# Binder design notes: bacterial DNA polymerase III delta

The target is the N-terminal domain-containing protein of DNA polymerase III delta from Bacteria.

Target sequence: MLYVYCGADADTARKKVQATIGKMLAKNPDALYFRVTPDVLKEYDFDELTGSQTLFKREYVVVLDSLFGSDEGQEIVLTNIQKIADAPHPFFVLDGQIAAPIRSKLEKYAQKIYEFSTPVNTKANTFNLFSLADALGEKNVRRLWILFREAKQRGYSDEEIHGILFWMLKSLALAAQTTTPEDAGMKPYPYNKTKRLLKNFRSQEYLEALLTKFALLPQHARRHGSPLEIELEIFILSLE

Starting binder, a 77-residue minibinder: RRSSLSREELREALEELSDLLAEAAYSGPDGSEELFKAFKSFFLSFRDSPGDFFSPEFYAKYKELPRDFYDFFAKNE

In silico complex, binder last:
Amino acid sequence: MLYVYCGADADTARKKVQATIGKMLAKNPDALYFRVTPDVLKEYDFDELTGSQTLFKREYVVVLDSLFGSDEGQEIVLTNIQKIADAPHPFFVLDGQIAAPIRSKLEKYAQKIYEFSTPVNTKANTFNLFSLADALGEKNVRRLWILFREAKQRGYSDEEIHGILFWMLKSLALAAQTTTPEDAGMKPYPYNKTKRLLKNFRSQEYLEALLTKFALLPQHARRHGSPLEIELEIFILSLE
Amino acid sequence: RRSSLSREELREALEELSDLLAEAAYSGPDGSEELFKAFKSFFLSFRDSPGDFFSPEFYAKYKELPRDFYDFFAKNE
Repeated sequence: MLYVYCGADADTARKKVQATIGKMLAKNPDALYFRVTPDVLKEYDFDELTGSQTLFKREYVVVLDSLFGSDEGQEIVLTNIQKIADAPHPFFVLDGQIAAPIRSKLEKYAQKIYEFSTPVNTKANTFNLFSLADALGEKNVRRLWILFREAKQRGYSDEEIHGILFWMLKSLALAAQTTTPEDAGMKPYPYNKTKRLLKNFRSQEYLEALLTKFALLPQHARRHGSPLEIELEIFILSLE
Repeated sequence: RRSSLSREELREALEELSDLLAEAAYSGPDGSEELFKAFKSFFLSFRDSPGDFFSPEFYAKYKELPRDFYDFFAKNE
């Protein structure tokens, strides 16, 4: 199932798709959330993403975020567009303006296309949510906090921010447990980058404790009626 | 115990954050790291109360602080 959220008002498109995903995850808290961006595109196998588990196990919710901003991302989505459309679980394309020829192709496969055009006087700003992961890996608390606040101002959900930081912590923990990229199931370049960042973390036990605490943060927030945003800000500012 | 501040405590906390913002305006780039440490310690002091979360009332007021507060730390990295 393919849904497209696009247009010149990228902040509104993001808010709308995230509101929809938030409702889906609330109804099925065991669903697996995947956010595919150009930076991690090569780590995903679209045959696996489109051939999800049955309704007995787990459902997938997949966001294809900003993939039409790169030639590689665009080609991979269009090559797999039939499998994406026929998949038993939702794929959300989230992007800016999409060129008319490509938009016409998407119209043939999408269940819905939502285009957000507004006469907003916005500057041409690029924000890469993966900058939060980099700041976390560096243990640059000040930069991570600044990027967190900017992401919130741009309309990123708490779940999106949690997802990228959780991915980074998992990557760090996996690199700490292994000695080769192959043992981690990682490509050499991302693995070696991650391995270098381990110097900023006291030990494997520390990383595992941090990962466990962070993994449970959304459930802790829901159980206690606390906004996840507050819990994320406390987590970020508490890093030492 | 409840995760809320009294009216007086909230006013005092917001005045302290306002004082940090005023200090940022006069300190310029050279003082930004020490000011960030002071802000971080102040922010986390509300977590260290026994059994308390941050008050939603405090957090809502904290989020209303001028954008200049955040921009100061961004500019002076």

Every structure and every verdict on binding below was computed from a modelled interface, and none was measured.

## Round 1: E33I/F36S

Each round altered the parent sequence, meaning the best design so far; here that was the starting binder. Both substitutions fell on the binder's helix 2. Glu33 had formed a salt bridge with the target's Arg142, and Phe36 had rested against the target's Val141, Arg142, Trp145 and Leu237.

If E33I/F36S were made, binding was predicted to be severely compromised. The model no longer placed the binder reliably, so no new contacts could be read. A likely reason is that the pair removed both a charge partner for Arg142 and a large aromatic side chain from a greasy patch. The parent sequence stayed as it was.

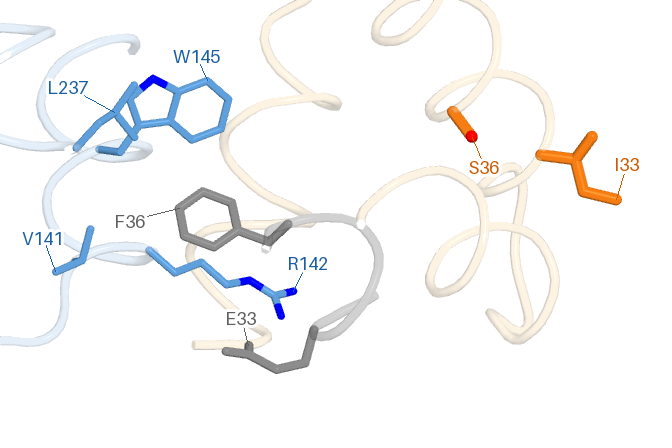
Close-up of E33I and F36S laid onto the earlier design's pose, with the old side chains in gray, the new ones in orange and the target's Val141, Arg142, Trp145 and Leu237 in blue. Throughout, dashed lines are the polar contacts of just the one model drawn; some don't hold up in repeat predictions, and the text doesn't count them.

## Round 2: S4N/P66S/E77Q

Ser4, in the binder's N-terminal loop, and Pro66, on helix 3, had no steady contact with the target. Glu77, at the binder's C-terminal end, only grazed the target's Arg142 and Arg143.

Relative to the parent sequence, S4N/P66S/E77Q was predicted to be beneficial for binding the target. Ser66 now hydrogen-bonded to the target's Arg149, and Gln77 lay against Ile146, while Asn4 still touched nothing steadily. Hydrogen bonds from the binder's Tyr59, Arg67 and Phe73 disappeared. The new polar contact at Ser66 may have helped, but the three changes were not separated. All three were carried forward.

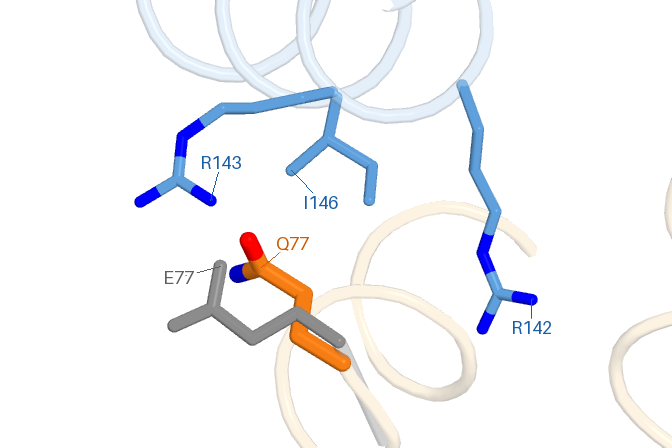
Close-up of E77Q, with the old binder laid onto the new pose and the target's Arg142, Arg143 and Ile146 drawn.

## Round 3: F36I/E64D/A74V

Phe36 still covered the target's Val141, Arg142, Trp145 and Leu237. On the binder's helix 3, Glu64 had no steady contact and Ala74 made only a light one with Ile146.

In the F36I/E64D/A74V variant, predicted recognition of the target was much poorer. Once again the model gave no dependable placement. Isoleucine is greasy but has no aromatic ring and is smaller than phenylalanine, so it probably covered this patch less well. The other two substitutions could have contributed. The parent sequence was kept.

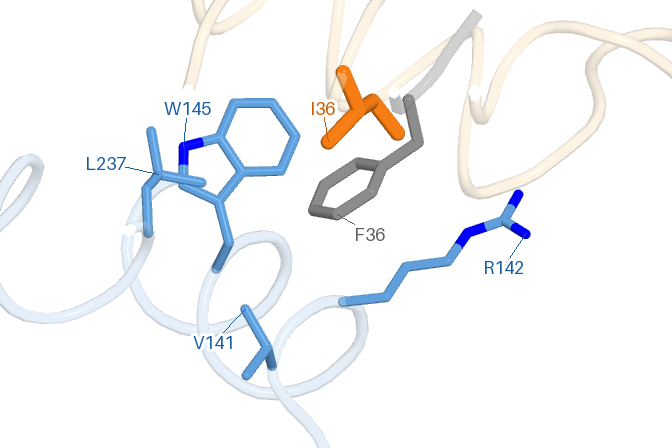
Close-up of F36I, with the target's Val141, Arg142, Trp145 and Leu237 drawn.

## Round 4: L44T/Y62E

Leu44, on the binder's helix 2, sat against the target's Ser238. Tyr62, on helix 3, both hydrogen-bonded to and rested on the target's Glu233.

As a variant of the parent sequence, L44T/Y62E was predicted to be a far weaker binder of the target. No trustworthy pose came back. The plainest suspect is charge: Glu62 would bring a second negative group towards Glu233. Even so, L44T was never tried alone. Neither substitution was kept.

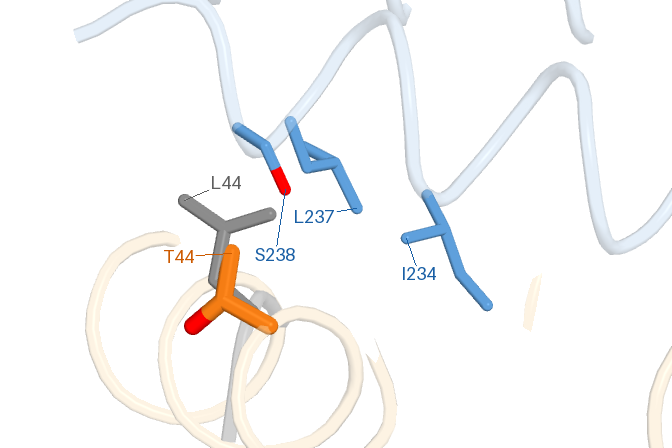
Close-up of L44T, with the target's Ile234, Leu237 and Ser238 drawn.

## Round 5: F43K/F69W

Phe43, on the binder's helix 2, contacted the target's Glu233, Ile234 and Leu237. Phe69, on helix 3, lay against Trp145.

The comment attached to F43K/F69W was that it seemed to hurt binding badly, again as a prediction. The pose could not be trusted, so the new contacts are unknown. Lysine might have paired with Glu233, but a charged chain is a poor substitute for an aromatic ring beside Ile234 and Leu237. The larger tryptophan may also have fitted badly. The parent sequence was unchanged.

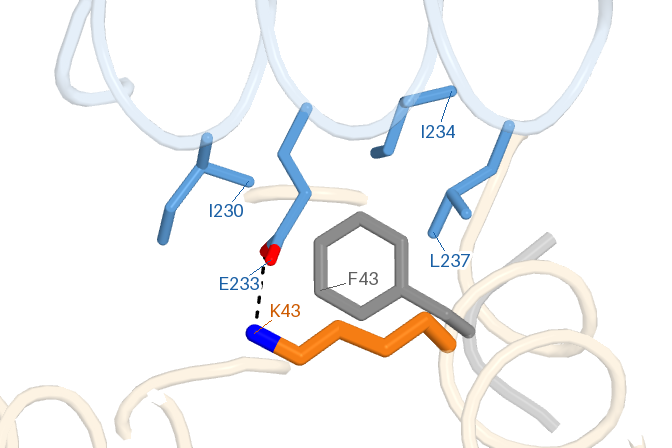
Close-up of F43K, with the target's Ile230, Glu233, Ile234 and Leu237 drawn.

## Round 6: F39L/K40R

These neighbours lie on the binder's helix 2. Phe39 touched the target's Trp145 and Leu237, and Lys40 lay along Leu237.

F39L/K40R: a better binder, by prediction. Leu39 kept both of the old contacts. Arg40 reached Val141 as well as Leu237, and its side chain hydrogen-bonded to the target's backbone at Leu237 and Leu239. Arginine can form more hydrogen bonds than lysine, which probably helped, although the two substitutions came as a pair. Both joined the parent sequence.

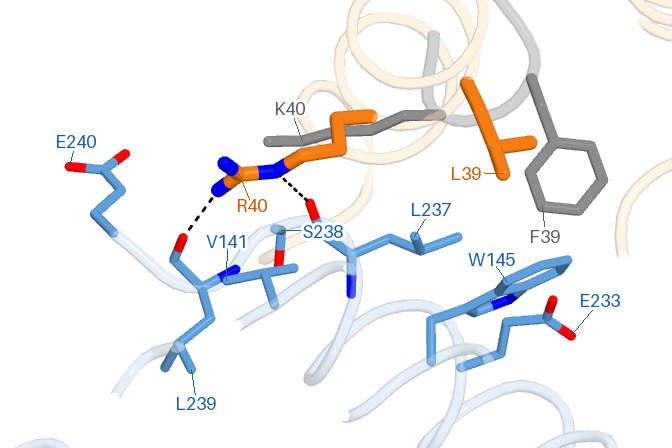
Close-up of F39L and K40R, with the target's Val141, Trp145, Glu233, Leu237, Ser238, Leu239 and Glu240 drawn.

## Round 7: L39I/D52N

The new Leu39 rested on the target's Trp145 and Leu237. Asp52, in the loop between the binder's helices 2 and 3, had no steady contact.

If L39I/D52N were made, binding would probably be compromised, the model predicted. Ile39 held on to Trp145 but lost Leu237, and Asn52 still touched nothing steadily. Contacts from the binder's Phe46 to Ile234 and from Tyr70 to Trp145 went too. Isoleucine is as greasy as leucine but branches closer to the backbone, so shape may matter here. Leu39 and Asp52 stayed.

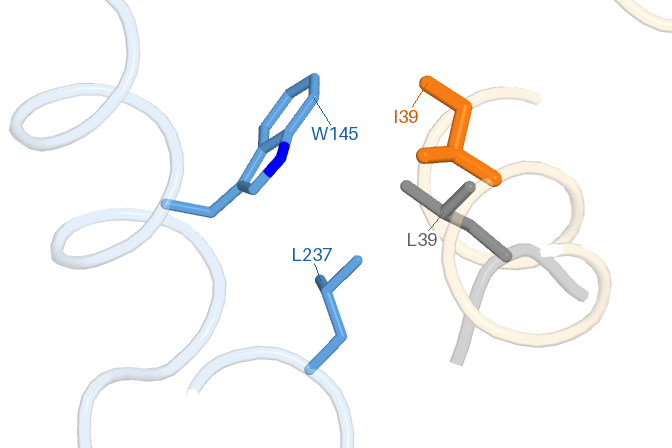
Close-up of L39I, with the target's Trp145 and Leu237 drawn.

## Round 8: Y59F/Y70I

Both tyrosines sit on the binder's helix 3. Tyr59 contacted the target's Glu229 and Ile230, while Tyr70 spread over Trp145, Ile146, Arg149, Glu150 and Gln153.

Relative to the parent sequence, Y59F/Y70I was predicted to be detrimental to binding the target. Phe59 kept its neighbours, but Ile70 kept only Arg149, and several helix 2 contacts vanished. The smaller, non-aromatic isoleucine probably covered less of the surface. Both tyrosines remained.

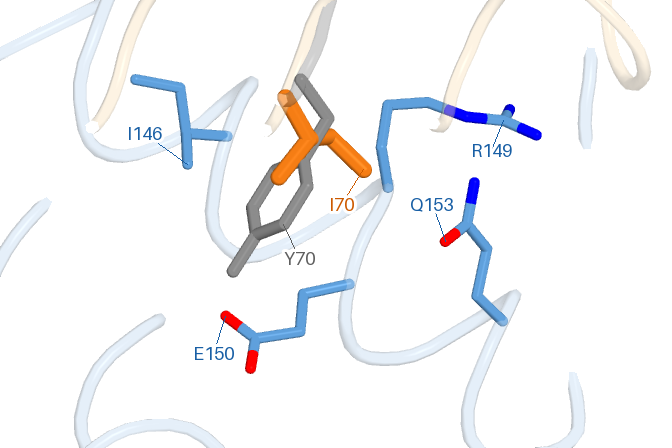
Close-up of Y70I, with the old binder laid onto the new pose and the target's Ile146, Arg149, Glu150 and Gln153 drawn.

## Round 9: F69M/Y70F

Phe69 lay against the target's Trp145, and its neighbour Tyr70 covered the same five target residues as before.

In the F69M/Y70F variant, predicted recognition of the target was intact, about level with the parent sequence. Met69 made only a light contact with Trp145. Phe70 lost Trp145 but kept the other four residues, perhaps because it retained the aromatic ring. With no gain predicted, the parent sequence was not replaced.

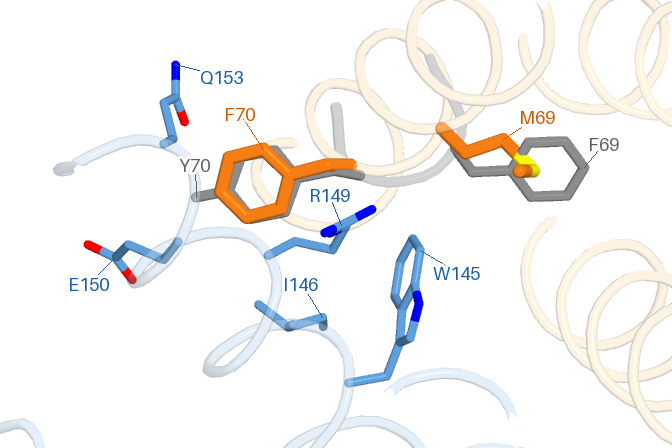
Close-up of F69M and Y70F, with the target's Trp145, Ile146, Arg149, Glu150 and Gln153 drawn.

## Round 10: G51P/Y70F

Y70F returned with a different partner. Gly51, in the loop after the binder's helix 2, brushed the target's Ser226 and Glu231.

As a variant of the parent sequence, G51P/Y70F was predicted to be a weaker binder of the target. Pro51 brushed Ile234 instead, and Phe70 kept Ile146, Arg149 and Glu150. Contacts from the binder's Arg40, Phe43 and Pro50 were also lost. Since Y70F had come out level in another pairing, G51P or the combination is the likelier cause, but that is only an inference. Neither substitution was kept.

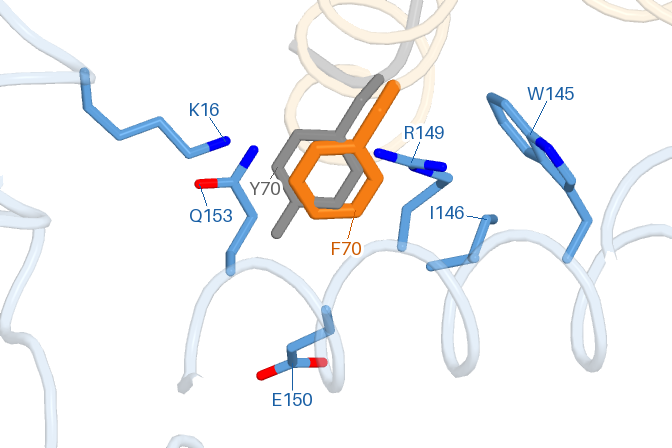
Close-up of Y70F, with the old binder laid onto the new pose and the target's Lys16, Trp145, Ile146, Arg149, Glu150 and Gln153 drawn.

## Round 11: E33D/Y62F

Glu33 had its salt bridge with the target's Arg142, and Tyr62 its hydrogen bond and contact with Glu233.

The comment attached to E33D/Y62F was that it seemed, by prediction, to hurt binding. Asp33 preserved the salt bridge. Phe62 touched Ile230 and Glu233 but, having no hydroxyl group, could not keep the hydrogen bond. That loss is a reasonable explanation, though the shorter Asp33 may have mattered as well. Glu33 and Tyr62 stayed.

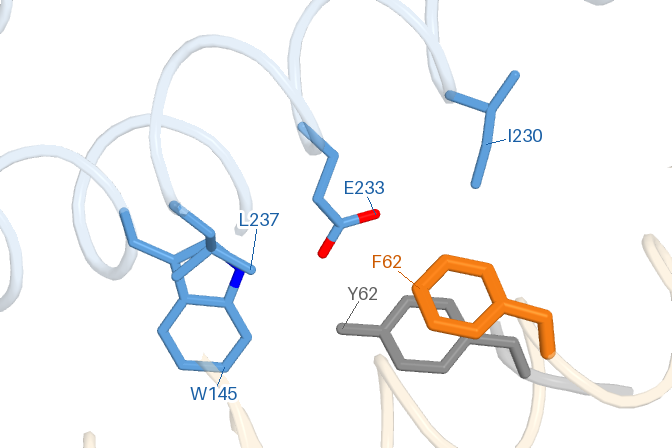
Close-up of Y62F, with the target's Trp145, Ile230, Glu233 and Leu237 drawn.

## Round 12: G51I/F73A

Gly51 again had only slight contacts with Ser226 and Glu231. Phe73, on the binder's helix 3, rested on the target's Arg142, Trp145 and Ile146.

G51I/F73A: a much worse binder, by prediction. Neither new residue held a steady contact, the binder shifted on the target, and helix 2 lost contacts as well. Alanine is too small to replace a phenylalanine ring, which probably explains part of the loss; the share due to G51I is unknown. The parent sequence stood.

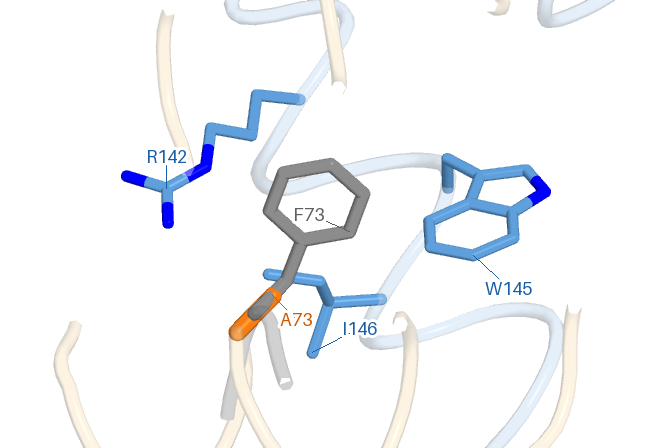
Close-up of F73A, with the target's Arg142, Trp145 and Ile146 drawn.

## Round 13: L44K/F46I

On the binder's helix 2, Leu44 sat against the target's Ser238, and Phe46 against Ile234.

If L44K/F46I were made, binding would probably be improved, according to the prediction. Lys44 kept Ser238 and added a salt bridge with the target's Glu240, while Ile46 still touched Ile234. Binder residues Phe43 and Arg47 gained contacts, and Pro50 lost some. The opposite charges of Lys44 and Glu240 offer a likely reason, though F46I was not tested apart. Both substitutions were carried forward.

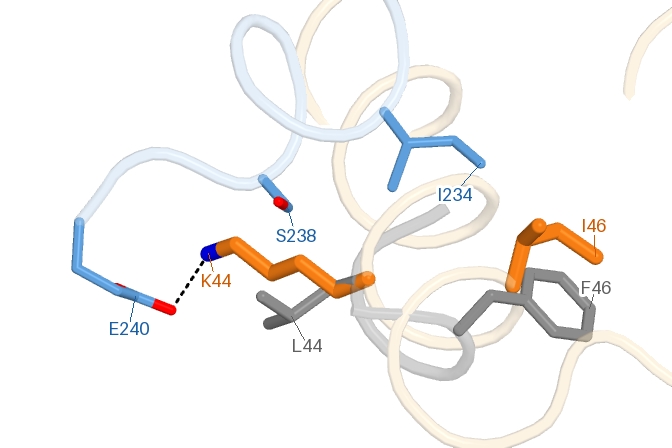
Close-up of L44K and F46I, with the old binder laid onto the new pose and the target's Ile234, Ser238 and Glu240 drawn.

## Round 14: E33A/Y70H

In this parent sequence Glu33 made only a light contact with the target's Arg142, and Tyr70 rested on Ile146 and Arg149.

Relative to the parent sequence, E33A/Y70H was predicted to be detrimental to binding the target. Ala33 still grazed Arg142. His70 kept both neighbours and gained a hydrogen bond to Gln153, and Ser66 gained one to Arg149; the binder's Phe54 lost Ile234. These contacts do not clearly explain the drop, though E33A did remove a negative charge near Arg142. Neither substitution was kept.

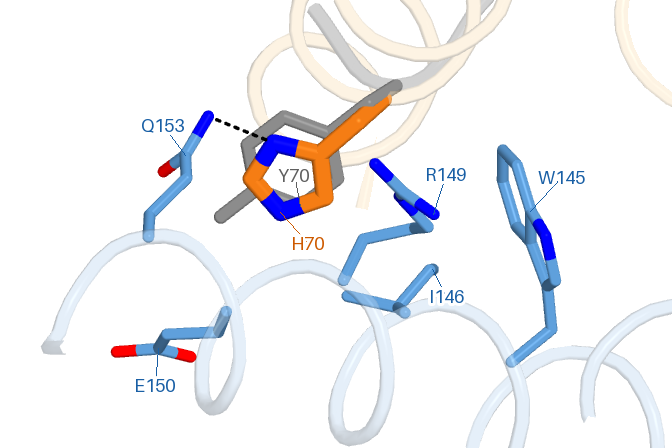
Close-up of Y70H, with the target's Trp145, Ile146, Arg149, Glu150 and Gln153 drawn.

## Round 15: G51P/F69M

Both substitutions had appeared before, with other partners. Gly51 now had no steady contact, and Phe69 lay against the target's Trp145.

In the G51P/F69M variant, predicted recognition of the target was better. Pro51 still touched nothing steadily, Met69 met Trp145 only lightly, and the binder's Arg47, Phe53 and Phe54 each lost a contact. The contacts therefore do not explain the gain. Both substitutions were carried forward.

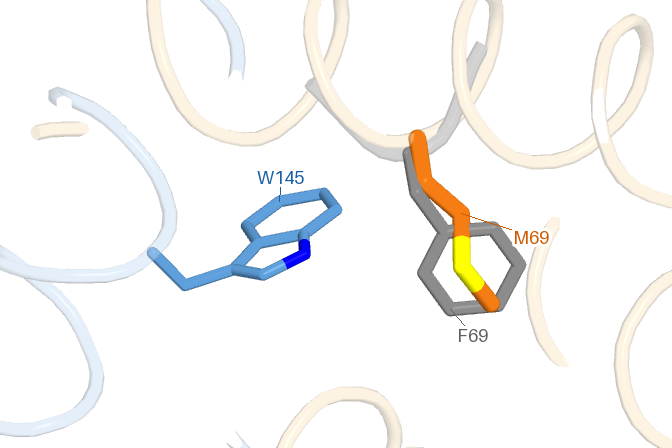
Close-up of F69M, with the old binder laid onto the new pose and the target's Trp145 drawn.

## The final design

The round 15 variant was the best overall, and its predicted binding was far better than the starting binder's. It combined S4N/P66S/E77Q, F39L/K40R, L44K/F46I and G51P/F69M.

Final binder: RRSNLSREELREALEELSDLLAEAAYSGPDGSEELFKALRSFFKSIRDSPPDFFSPEFYAKYKELSRDMYDFFAKNQ

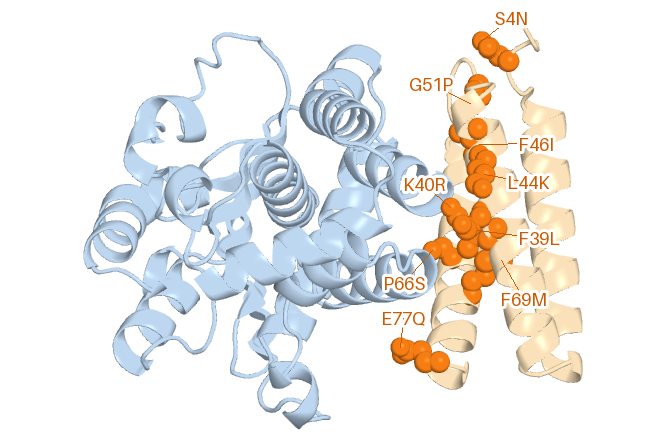
The whole final complex, with the target in pale blue, the binder in pale orange and the side chains that differ from the start as orange spheres.

## What this target wants from a binder

The predictions favored a greasy face on the binder's helix 2, set against the target's Val141, Trp145, Ile230, Ile234 and Leu237. Phenylalanine looked best at positions 36 and 43, leucine at 39, and isoleucine served at 46. Serine or isoleucine at 36, and lysine at 43, came with large predicted losses, always alongside other changes.

Around that face, the predictions favored matched polar groups. Arg40 suited the exposed backbone at the target's Leu237 and Leu239, and in the final model Lys44 and Arg47 both paired with Glu240. On helix 3, Tyr62 suited Glu233, where a second acid is best avoided, and Ser66 could hydrogen-bond to Arg149. Glu33 is worth keeping near Arg142: isoleucine, aspartate and alanine there all accompanied losses, though never alone.

Helix 3 also needed aromatic bulk. Phe73 was best left large, and an aromatic residue looked wise at 70, where isoleucine accompanied a loss; phenylalanine was level in one pairing and worse in another, and histidine also accompanied a loss, so tyrosine remains the safer choice. Positions 51 and 69 call for caution. G51P accompanied a loss with Y70F and a gain with F69M, in different parent sequences, so its value seems to depend on context.